Design review: a minibinder against a GyrI-like protein

The target was a GyrI-like small molecule binding domain-containing protein from Saccharopolyspora, and the sequence used may be a single domain of it. The site spanned several strands, the loops beside them and a stretch of helix.

Target sequence: MPHLLAETQLTTVPAYRLITLRDQDTEPAANTRGIIEQAQQTIAASTDDELYISCAQDLSPVTVTVHVWDSQPDTSQSLSSRLSLHCPSGQLVLGSPTGDAIGIELPHGPGTYSAVEYHRQLLAQLEATPSEPLPAPADRRPDTEHYLIHLWLDTPLPS

Starting binder, 64 residues: QLTFKFNIDSDDLNDPNIRLFKRQFRAFLKENSGKDLSSEDIMIAEIKIFQKIYRIYFKQKRKQ

This is the structural model for those sequences.
């Protein structure tokens, strides 16, 4: 049974309609434009180093919760495909890409992590009416945006 | 080079040092690009430089 190791939460106005999660020691990606465009279509997208969430608006705060697990949690309700995040320092930065940010110390340290993303509004709709198709990303309600990211270690780096 | 004191708190979206830095960085990009920049070009450049600013800030904060 997977155990929750850590929970971090941030409420902030998402600059450019974006929330980002990345290890502080990764270099800026060459294809930032392409990843942002992908996140606009799928809510969340990542390179191996950077995870982007495309929010519905950038005028009101959103809430993002990061759960760090000791092993893969139940992802059967995940709205995103499994994403990958290389964490060479084990110190993540979660935030608006040009504004507020908070640090996350990964209890298991450096390594390659897996992530899945959830949108709480879409999860609640799926739980209530599981046979109905999910709404398009553009149909998200701006005043109730809450994103959840599950992270767990796949491959540790020697420290 | 301008020196900024980082004040990146969760509630300070209007930090004057961050706003001043953004304004000066946009001016620097326009002067040094030699071409018209789209709003997307400016956004991407800001995102990338802020990745470096956050690295400096969080590494410095942990040493304190």
């Amino acid at each position: 049974m997977p155990h929750l190791l850590a929970e971090t939460q941030l409420t902030t106005v998402p600059a450019y309609r974006l929330i980002t999660l990345r290890d502080q020691d990764t270099e800026p990606a060459a294809n930032t434009r392409g990843i942002i465009e992908q996140a606009q279509q799928t809510i969340a997208a990542s390179t191996d180093d950077e995870l982007y969430i495309s929010c519905a608006q950038d005028l009101s705060p959103v809430t993002v919760t990061v759960h760090v697990w000791d092993s893969q949690p139940d992802t059967s309700q995940s709205l995103s495909s499994r994403l990958s995040l290389h964490c060479p320092s084990g110190q993540l930065v979660l935030g608006s890409p040009t504004g507020d940010a908070i640090g996350i110390e990964l209890p298991h340290g450096p390594g390659t992590y897996s992530a899945v993303e959830y949108h709480r509004q879409l999860l609640a709709q799926l739980e209530a009416t599981p046979s109905e198709p999910l709404p398009a990303p553009a149909d998200r309600r701006p005043d109730t945006e809450h994103y959840l990211i599950h992270l767990w270690l796949d491959t540790p780096l020697p420290s | 080079q301008l020196t900024f004191k980082f004040n990146i708190d969760s509630d300070d979206l209007n930090d004057p040092n961050i706003r001043l830095f953004k304004r000066q960085f946009r001016a620097f990009l326009k002067e040094n690009s030699g071409k018209d920049l789209s709003s997307e070009d400016i956004m991407i450049a800001e995102i990338k430089i802020f990745q470096k600013i956050y690295r400096i800030y969080f590494k410095q904060k942990r040493k304190q």

The binder's second helix made most of the starting interface. At one end, its E40 and D41 formed salt bridges with target R33. Further along, binder Y54 and F58 lay against a largely nonpolar patch that included target V93 and A101, and binder R62 reached target Q91.

All structures and effects described here came from computational prediction, and none was confirmed by experiment. Each step applied its edits to the baseline, the best design up to that point, and was compared with it.

Step 1. I8L, M43F and R62V together had a negative predicted effect. Binder L8 left target D100 and only grazed T98, while F43 kept target Y16 and added I36, and V62 stayed against target Q91. Elsewhere, binder K22 lost its hold on target T98, although binder Q1 gained a hydrogen bond to target T8 and binder K5 a salt bridge to target D100. With gains and losses mixed, no single edit could be blamed, and the starting design remained the baseline.

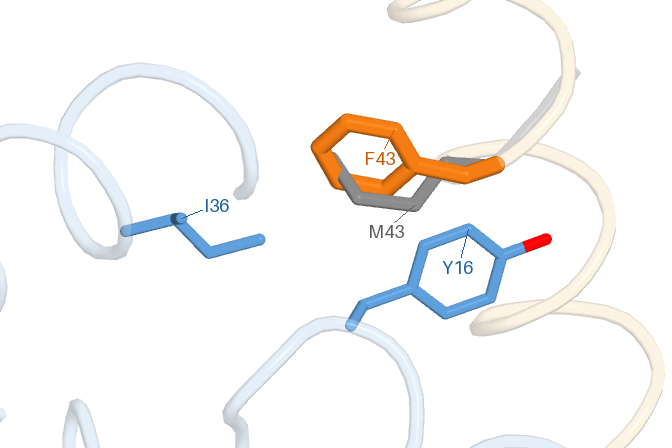
M43F beside target Y16 and I36, with the old side chain in gray, the new one in orange and target residues in blue. Dashes in these pictures mark polar contacts in a single prediction; a bond that most other predictions lack is treated as absent in the text.

Step 2. R62L raised the predicted affinity. Leucine rested against target Q91, as arginine had. The contacts changed elsewhere: binder T3 met target I102 and binder K5 formed a salt bridge with target D100, while binder K22 and Q51 lost contact with target T98 and P28, respectively. The gain may have reflected a better-seated N-terminal segment more than any preference for leucine. R62L was carried into the baseline.

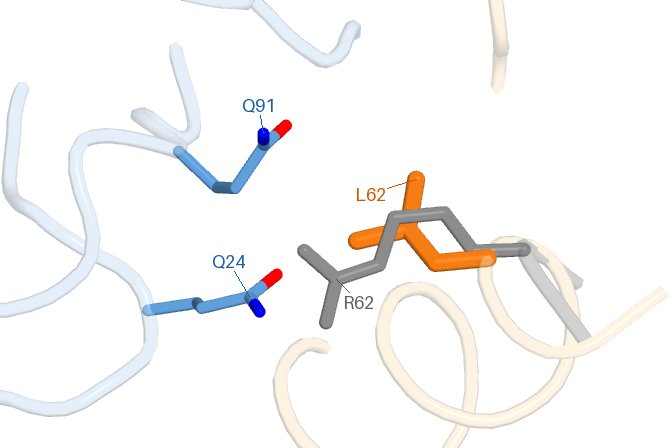
R62L with target Q24 and Q91.

Step 3. With E46A, K48L and K59D, predicted affinity was much lower, and the binder could no longer be placed reliably. In the baseline, binder E46 hydrogen-bonded to target Y16, K48 touched target P28 and bonded to the A29 backbone, and K59 paired with target D25. Alanine and leucine side chains cannot make hydrogen bonds, and aspartate would have faced D25 with a like charge. Any of these could have contributed, and none was kept.

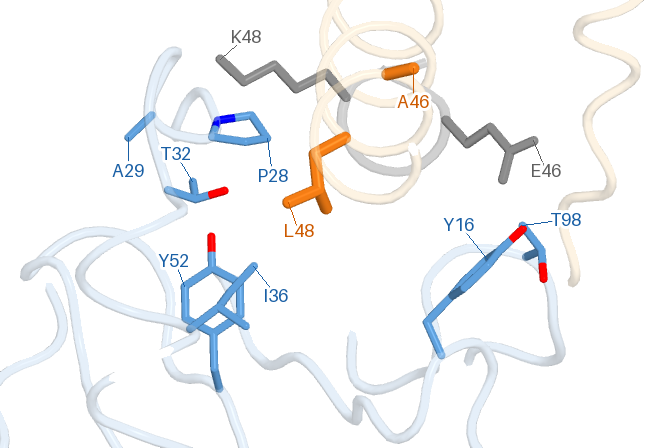
K48L and E46A with target residues including Y16, P28 and A29.

Step 4. The predicted effect of K5Y, F50L and R55L was strongly negative, and no dependable complex emerged. Tyrosine could not reproduce the salt bridge from binder K5 to target D100, and leucine shrank the side chain lying against target T98. Binder R55 had only brushed target Q24, which made the first two edits the more obvious suspects. The baseline stood.

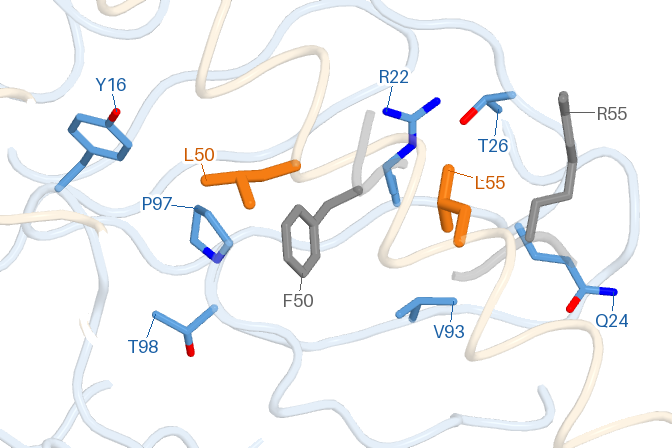
F50L and R55L with target residues including Q24, P97 and T98.

Step 5. Q1Y, F50T and Y54E lowered the predicted affinity sharply and left the binding mode unresolved. Binder Q1 had touched target I102, and F50 target T98. Binder Y54 had covered target V93, P97 and A101 and hydrogen-bonded to the backbone of S96 and G99. Putting a charge on that nonpolar patch was plausibly costly, though its share was not isolated. The edits were dropped.

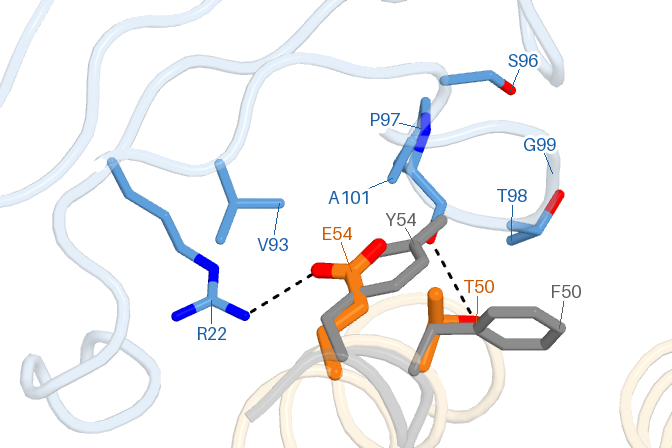
Y54E and F50T with target residues including V93, P97, T98 and A101.

Step 6. Combining T3I, E46W and F50N had a large negative predicted effect. Binder I3 still touched target I102. W46 traded the hydrogen bond to target Y16 for contact with Y16 and T98, and N50 moved from target T98 to P97, bonding to its backbone. Binder F6 also lost its contact with target G99 and its backbone hydrogen bond to D100. The bulky tryptophan or the polar asparagine may have unsettled the fit around this target loop, and the baseline was retained.

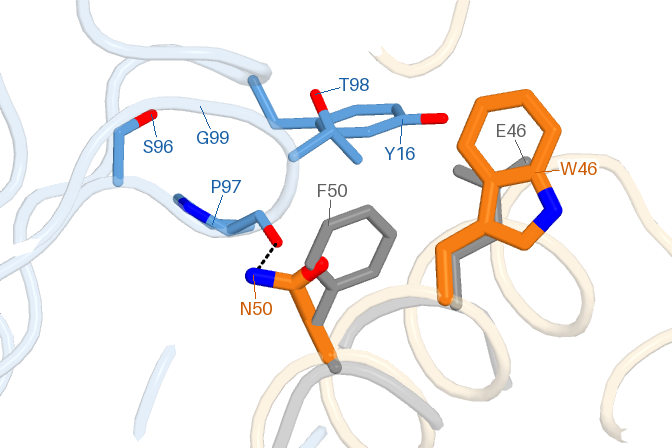
F50N and E46W with target residues including Y16, P97 and T98.

Step 7. E40Y, I44N and Q51E gave a far lower predicted affinity. Binder Y40 stayed against target R33 without the salt bridge, and N44 exchanged nonpolar contact with target T32 and R33 for hydrogen bonds to T32 and the A30 backbone. Binder E51 remained beside target R22 but set a negative charge near target E50, to which glutamine had hydrogen-bonded. The new polar bonds apparently did not repay the lost packing and poorer charge pairing. Nothing was carried forward.

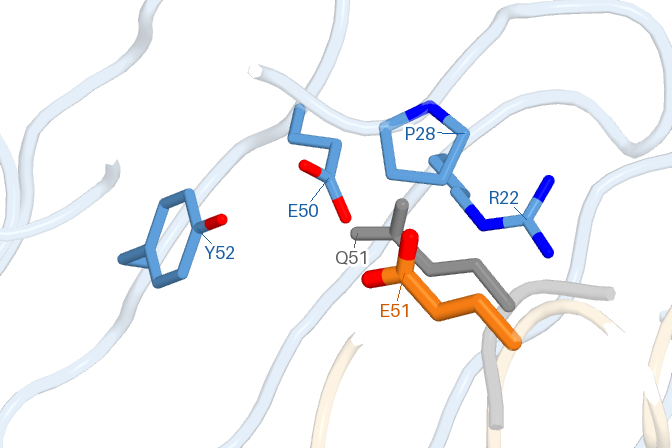
Q51E with target R22, P28, E50 and Y52.

Step 8. For F6L, F50I and Y54F, the predicted effect was strongly negative. Binder L6 made no lasting contact, whereas F6 had engaged target G99 and D100. I50 still met target T98. F54 kept target V93 and A101 but lost P97 and, lacking a hydroxyl, the bonds to the S96 and G99 backbone. Binder R55 gained a salt bridge to target E27, but these conservative edits together seemed to loosen the grip on the target loop around T98. They were discarded.

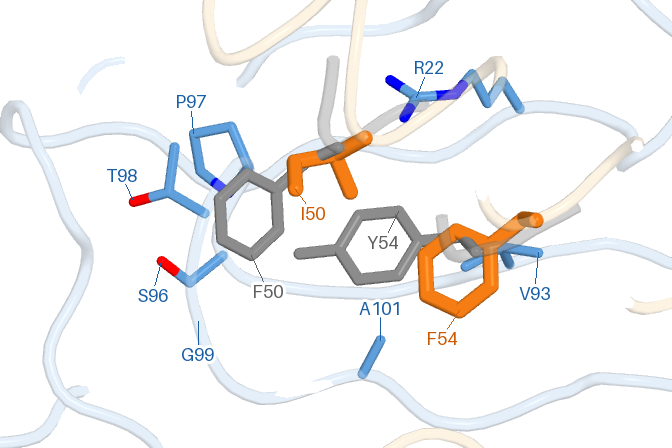
Y54F and F50I with target residues including V93, S96, P97, T98 and G99.

Step 9. T3V left the predicted affinity essentially unchanged. Valine has nearly the shape of threonine and touched target I102 just as threonine had, suggesting that the hydroxyl contributed little. The baseline kept T3.

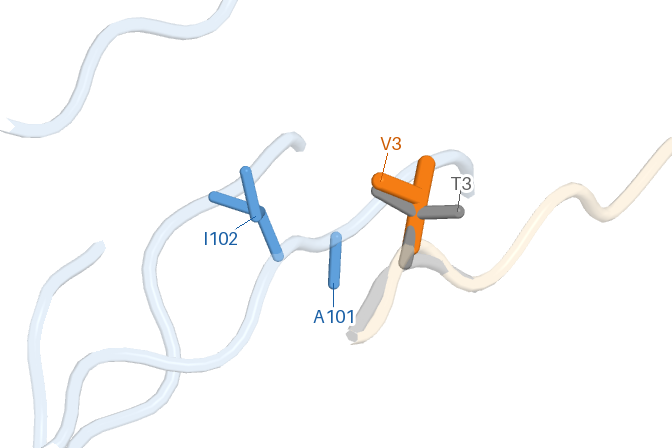
T3V with target A101 and I102.

Step 10. Y54V lowered the predicted affinity. Valine reached only target V93, giving up P97, A101 and the hydrogen bonds to the S96 and G99 backbone. Binder F50 picked up target P97 and G99, and binder Q1 bonded to the target G103 backbone, without making up the difference. As a lone edit, this suggested that a small nonpolar side chain could not span the patch as the ring did. Y54 stayed.

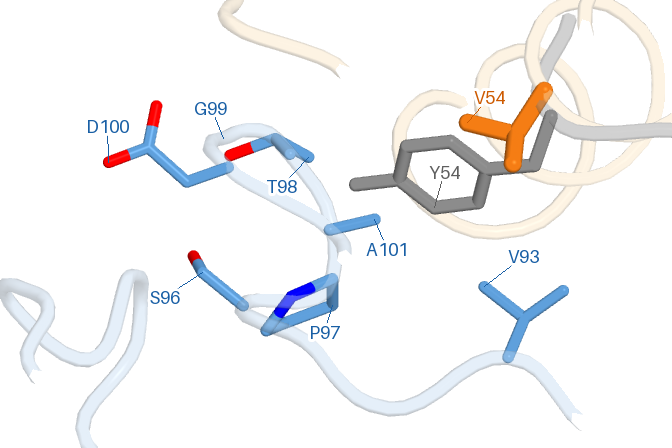
Y54V with target residues including V93, S96, P97, G99 and A101.

Step 11. Q1P, F50M and L62R had a positive predicted effect. Binder P1 and M50 kept their predecessors' partners, target I102 and T98, and the restored R62 both touched and hydrogen-bonded to target Q91. Binder I8 gained contact with target T98, while binder F4 no longer nestled against target A101. Proline may have steadied the N-terminus, and flexible methionine may have fitted the target loop better, but this step could not separate the contributions. All three edits entered the baseline.

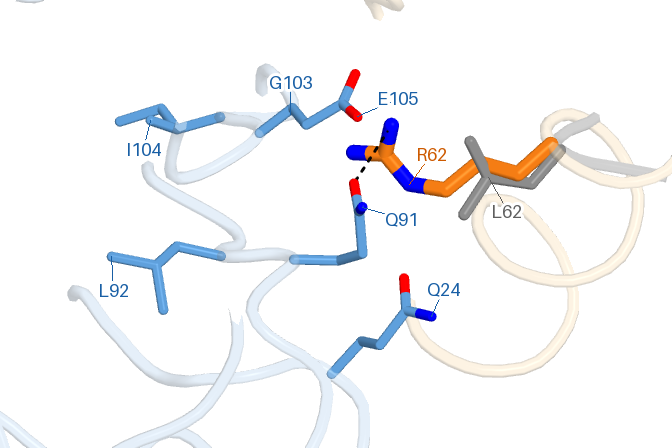
L62R with target residues including Q91, G103 and E105.

Step 12. Predicted affinity fell steeply with E40Y, M43R and Y54Q, and the model found no convincing placement. The edits removed the charge that binder E40 offered target R33, put a charged side chain where M43 had leaned on target Y16, and took the ring off the patch at target V93, P97 and A101. Separate parts of the interface were disturbed at once, so the cause stayed uncertain. The baseline was unchanged.

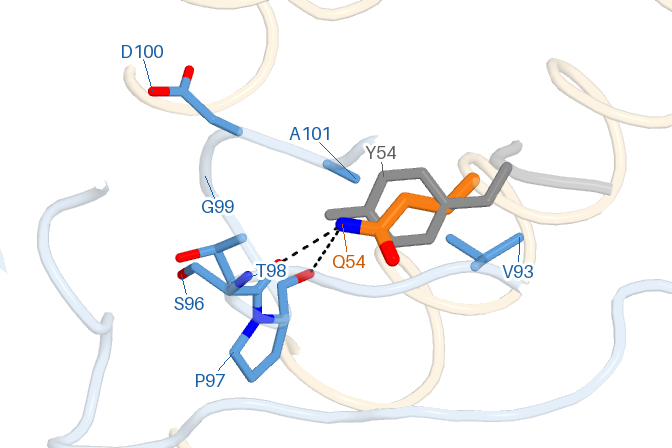
Y54Q with target residues including V93, P97 and A101.

Step 13. R62L, applied to this newer baseline, had a roughly neutral predicted effect. Leucine kept the contact with target Q91 and lost the hydrogen bond, so that bond seemed to be worth little. This pointed to Q1P, F50M or both as the source of the gain in step 11, and showed that leucine's advantage in step 2 depended on the rest of the binder. R62 was retained.

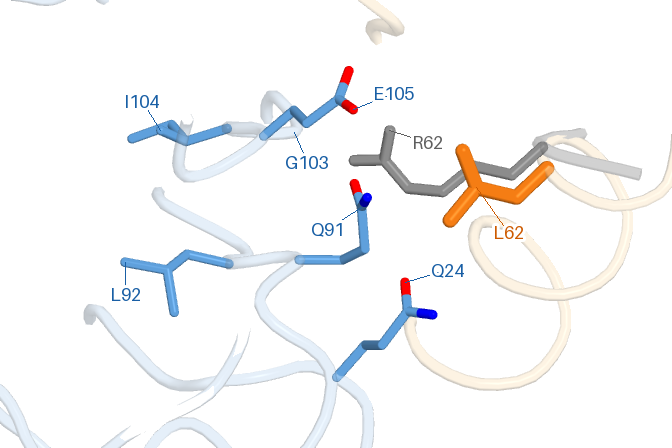
R62L with target residues including Q91, G103 and E105.

Step 14. F6I, K48E and Y54F made little difference to the predicted affinity. Binder I6 kept target G99 but not the backbone bond to D100, and E48 swapped target P28 and A29 for a hydrogen bond to T32. F54 lost the hydroxyl's bonds yet still covered target V93, P97 and A101, and binder F58 gained target Q24. Unless the edits offset one another, the ring at position 54 mattered more than its hydroxyl, and Y54F alone was unlikely to explain step 8. The baseline stayed as it was.

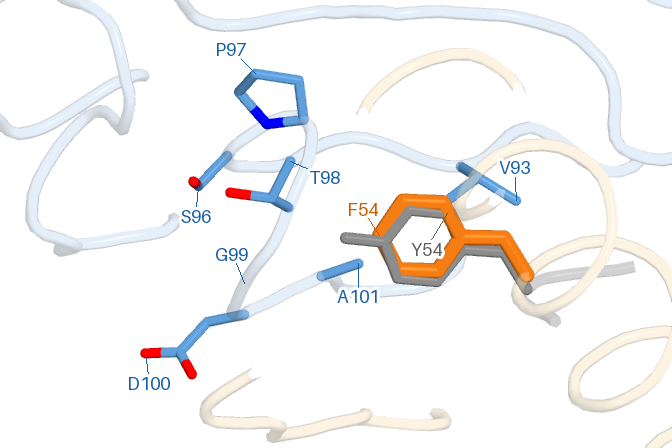
Y54F with target residues including V93, S96, P97, G99 and A101.

Step 15. E40W, M43W and Q51E produced a large drop in predicted affinity, with no trustworthy arrangement of the two chains. Bulky tryptophans replaced the binder's salt bridge to target R33 and its methionine contact with target Y16. Glutamate again replaced the glutamine that bonded to target E50. Crowding and charge repulsion were both plausible causes, and the edits were set aside.

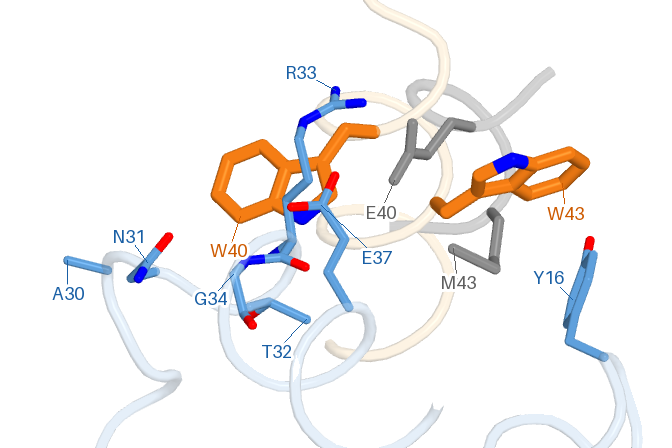
M43W and E40W laid onto the baseline's pose, with target residues including Y16, R33 and E37.

Step 16. The predicted effect of L2N, F4K and R62K was negative. Binder N2 still bonded to the target G103 backbone, K4 kept the backbone pairing with target A101, and K62 stayed on target Q91 while adding a salt bridge to E105. However, binder P1 and T3 both came away from target I102. The polar replacements at positions 2 and 4 may have seated the N-terminal segment less well. None of the three was adopted.

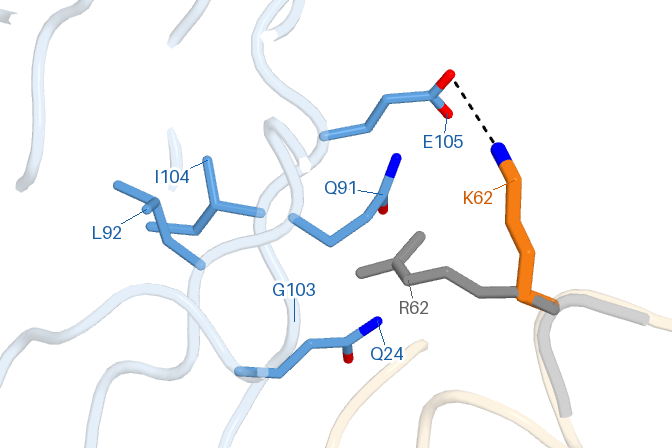
R62K with target residues including Q91 and E105.

Step 17. F6E, D41Y and M50I left the predicted affinity far lower and the binder's position uncertain. Binder F6 had lain against target G99 and bonded through its backbone to D100, so glutamate would have brought a like charge close to that aspartate. D41Y removed a salt bridge to target R33, and M50I put a branched side chain at target T98, as in step 8. The edits were not separated, and none was kept.

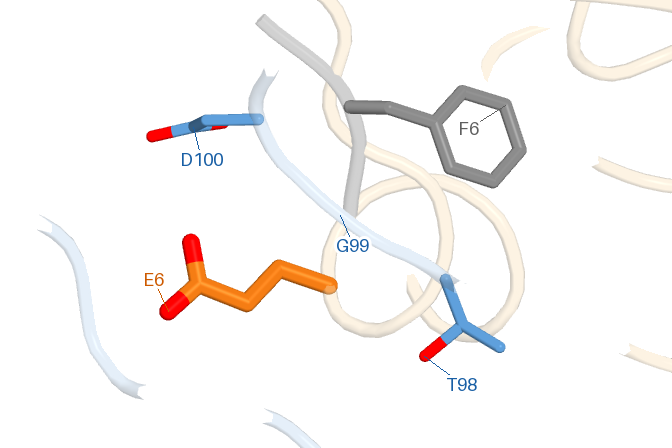
F6E laid onto the baseline's pose, with target T98, G99 and D100.

The best design overall came from step 11. It differed from the start only by Q1P and F50M, since position 62 had returned to arginine. Its predicted affinity was much higher than that of the start, and its interface was modelled with confidence.

Final binder: PLTFKFNIDSDDLNDPNIRLFKRQFRAFLKENSGKDLSSEDIMIAEIKIMQKIYRIYFKQKRKQ

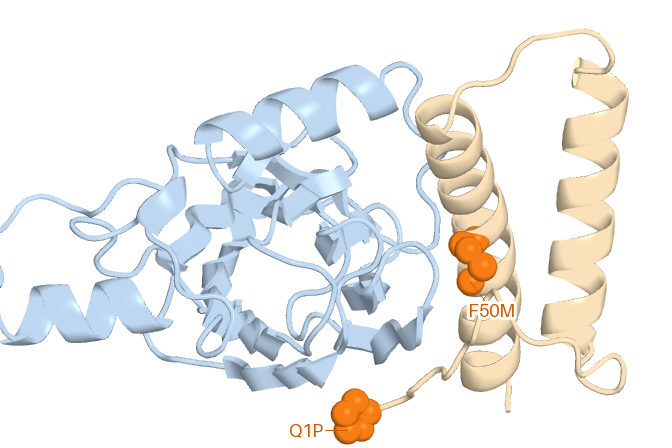
The whole final complex, with the target in pale blue, the binder in pale orange and the side chains that differ from the start as orange spheres.

The predictions favored a binder that held this target with both a helix and an extended N-terminal segment. On the helix, position 54 called for an aromatic ring over target V93, P97 and A101, with binder F58, which was never varied, beside it. Valine there lowered the predicted affinity, and glutamate and glutamine appeared only in large losses. In the N-terminal segment, binder L2 and F4 paired backbone to backbone with target G103 and A101, binder P1 and T3 touched target I102, and binder K5 met target D100. Proline at position 1 and methionine at position 50, against target T98, were favored as a pair. Threonine or valine served at position 3, and arginine or leucine at position 62.

The remaining preferences rested on combined edits and were less certain. The predictions favored acidic side chains at binder positions 40 and 41 facing target R33, nonpolar ones at 6, 43 and 44, glutamate at 46 for target Y16, neutral glutamine at 51 and lysine at 59 for target D25. They disfavored negative charge near target D25, E50 or D100, bulky aromatics at binder positions 40, 41, 43 and 46, polar replacements at 2 and 4, and short or branched side chains at 50.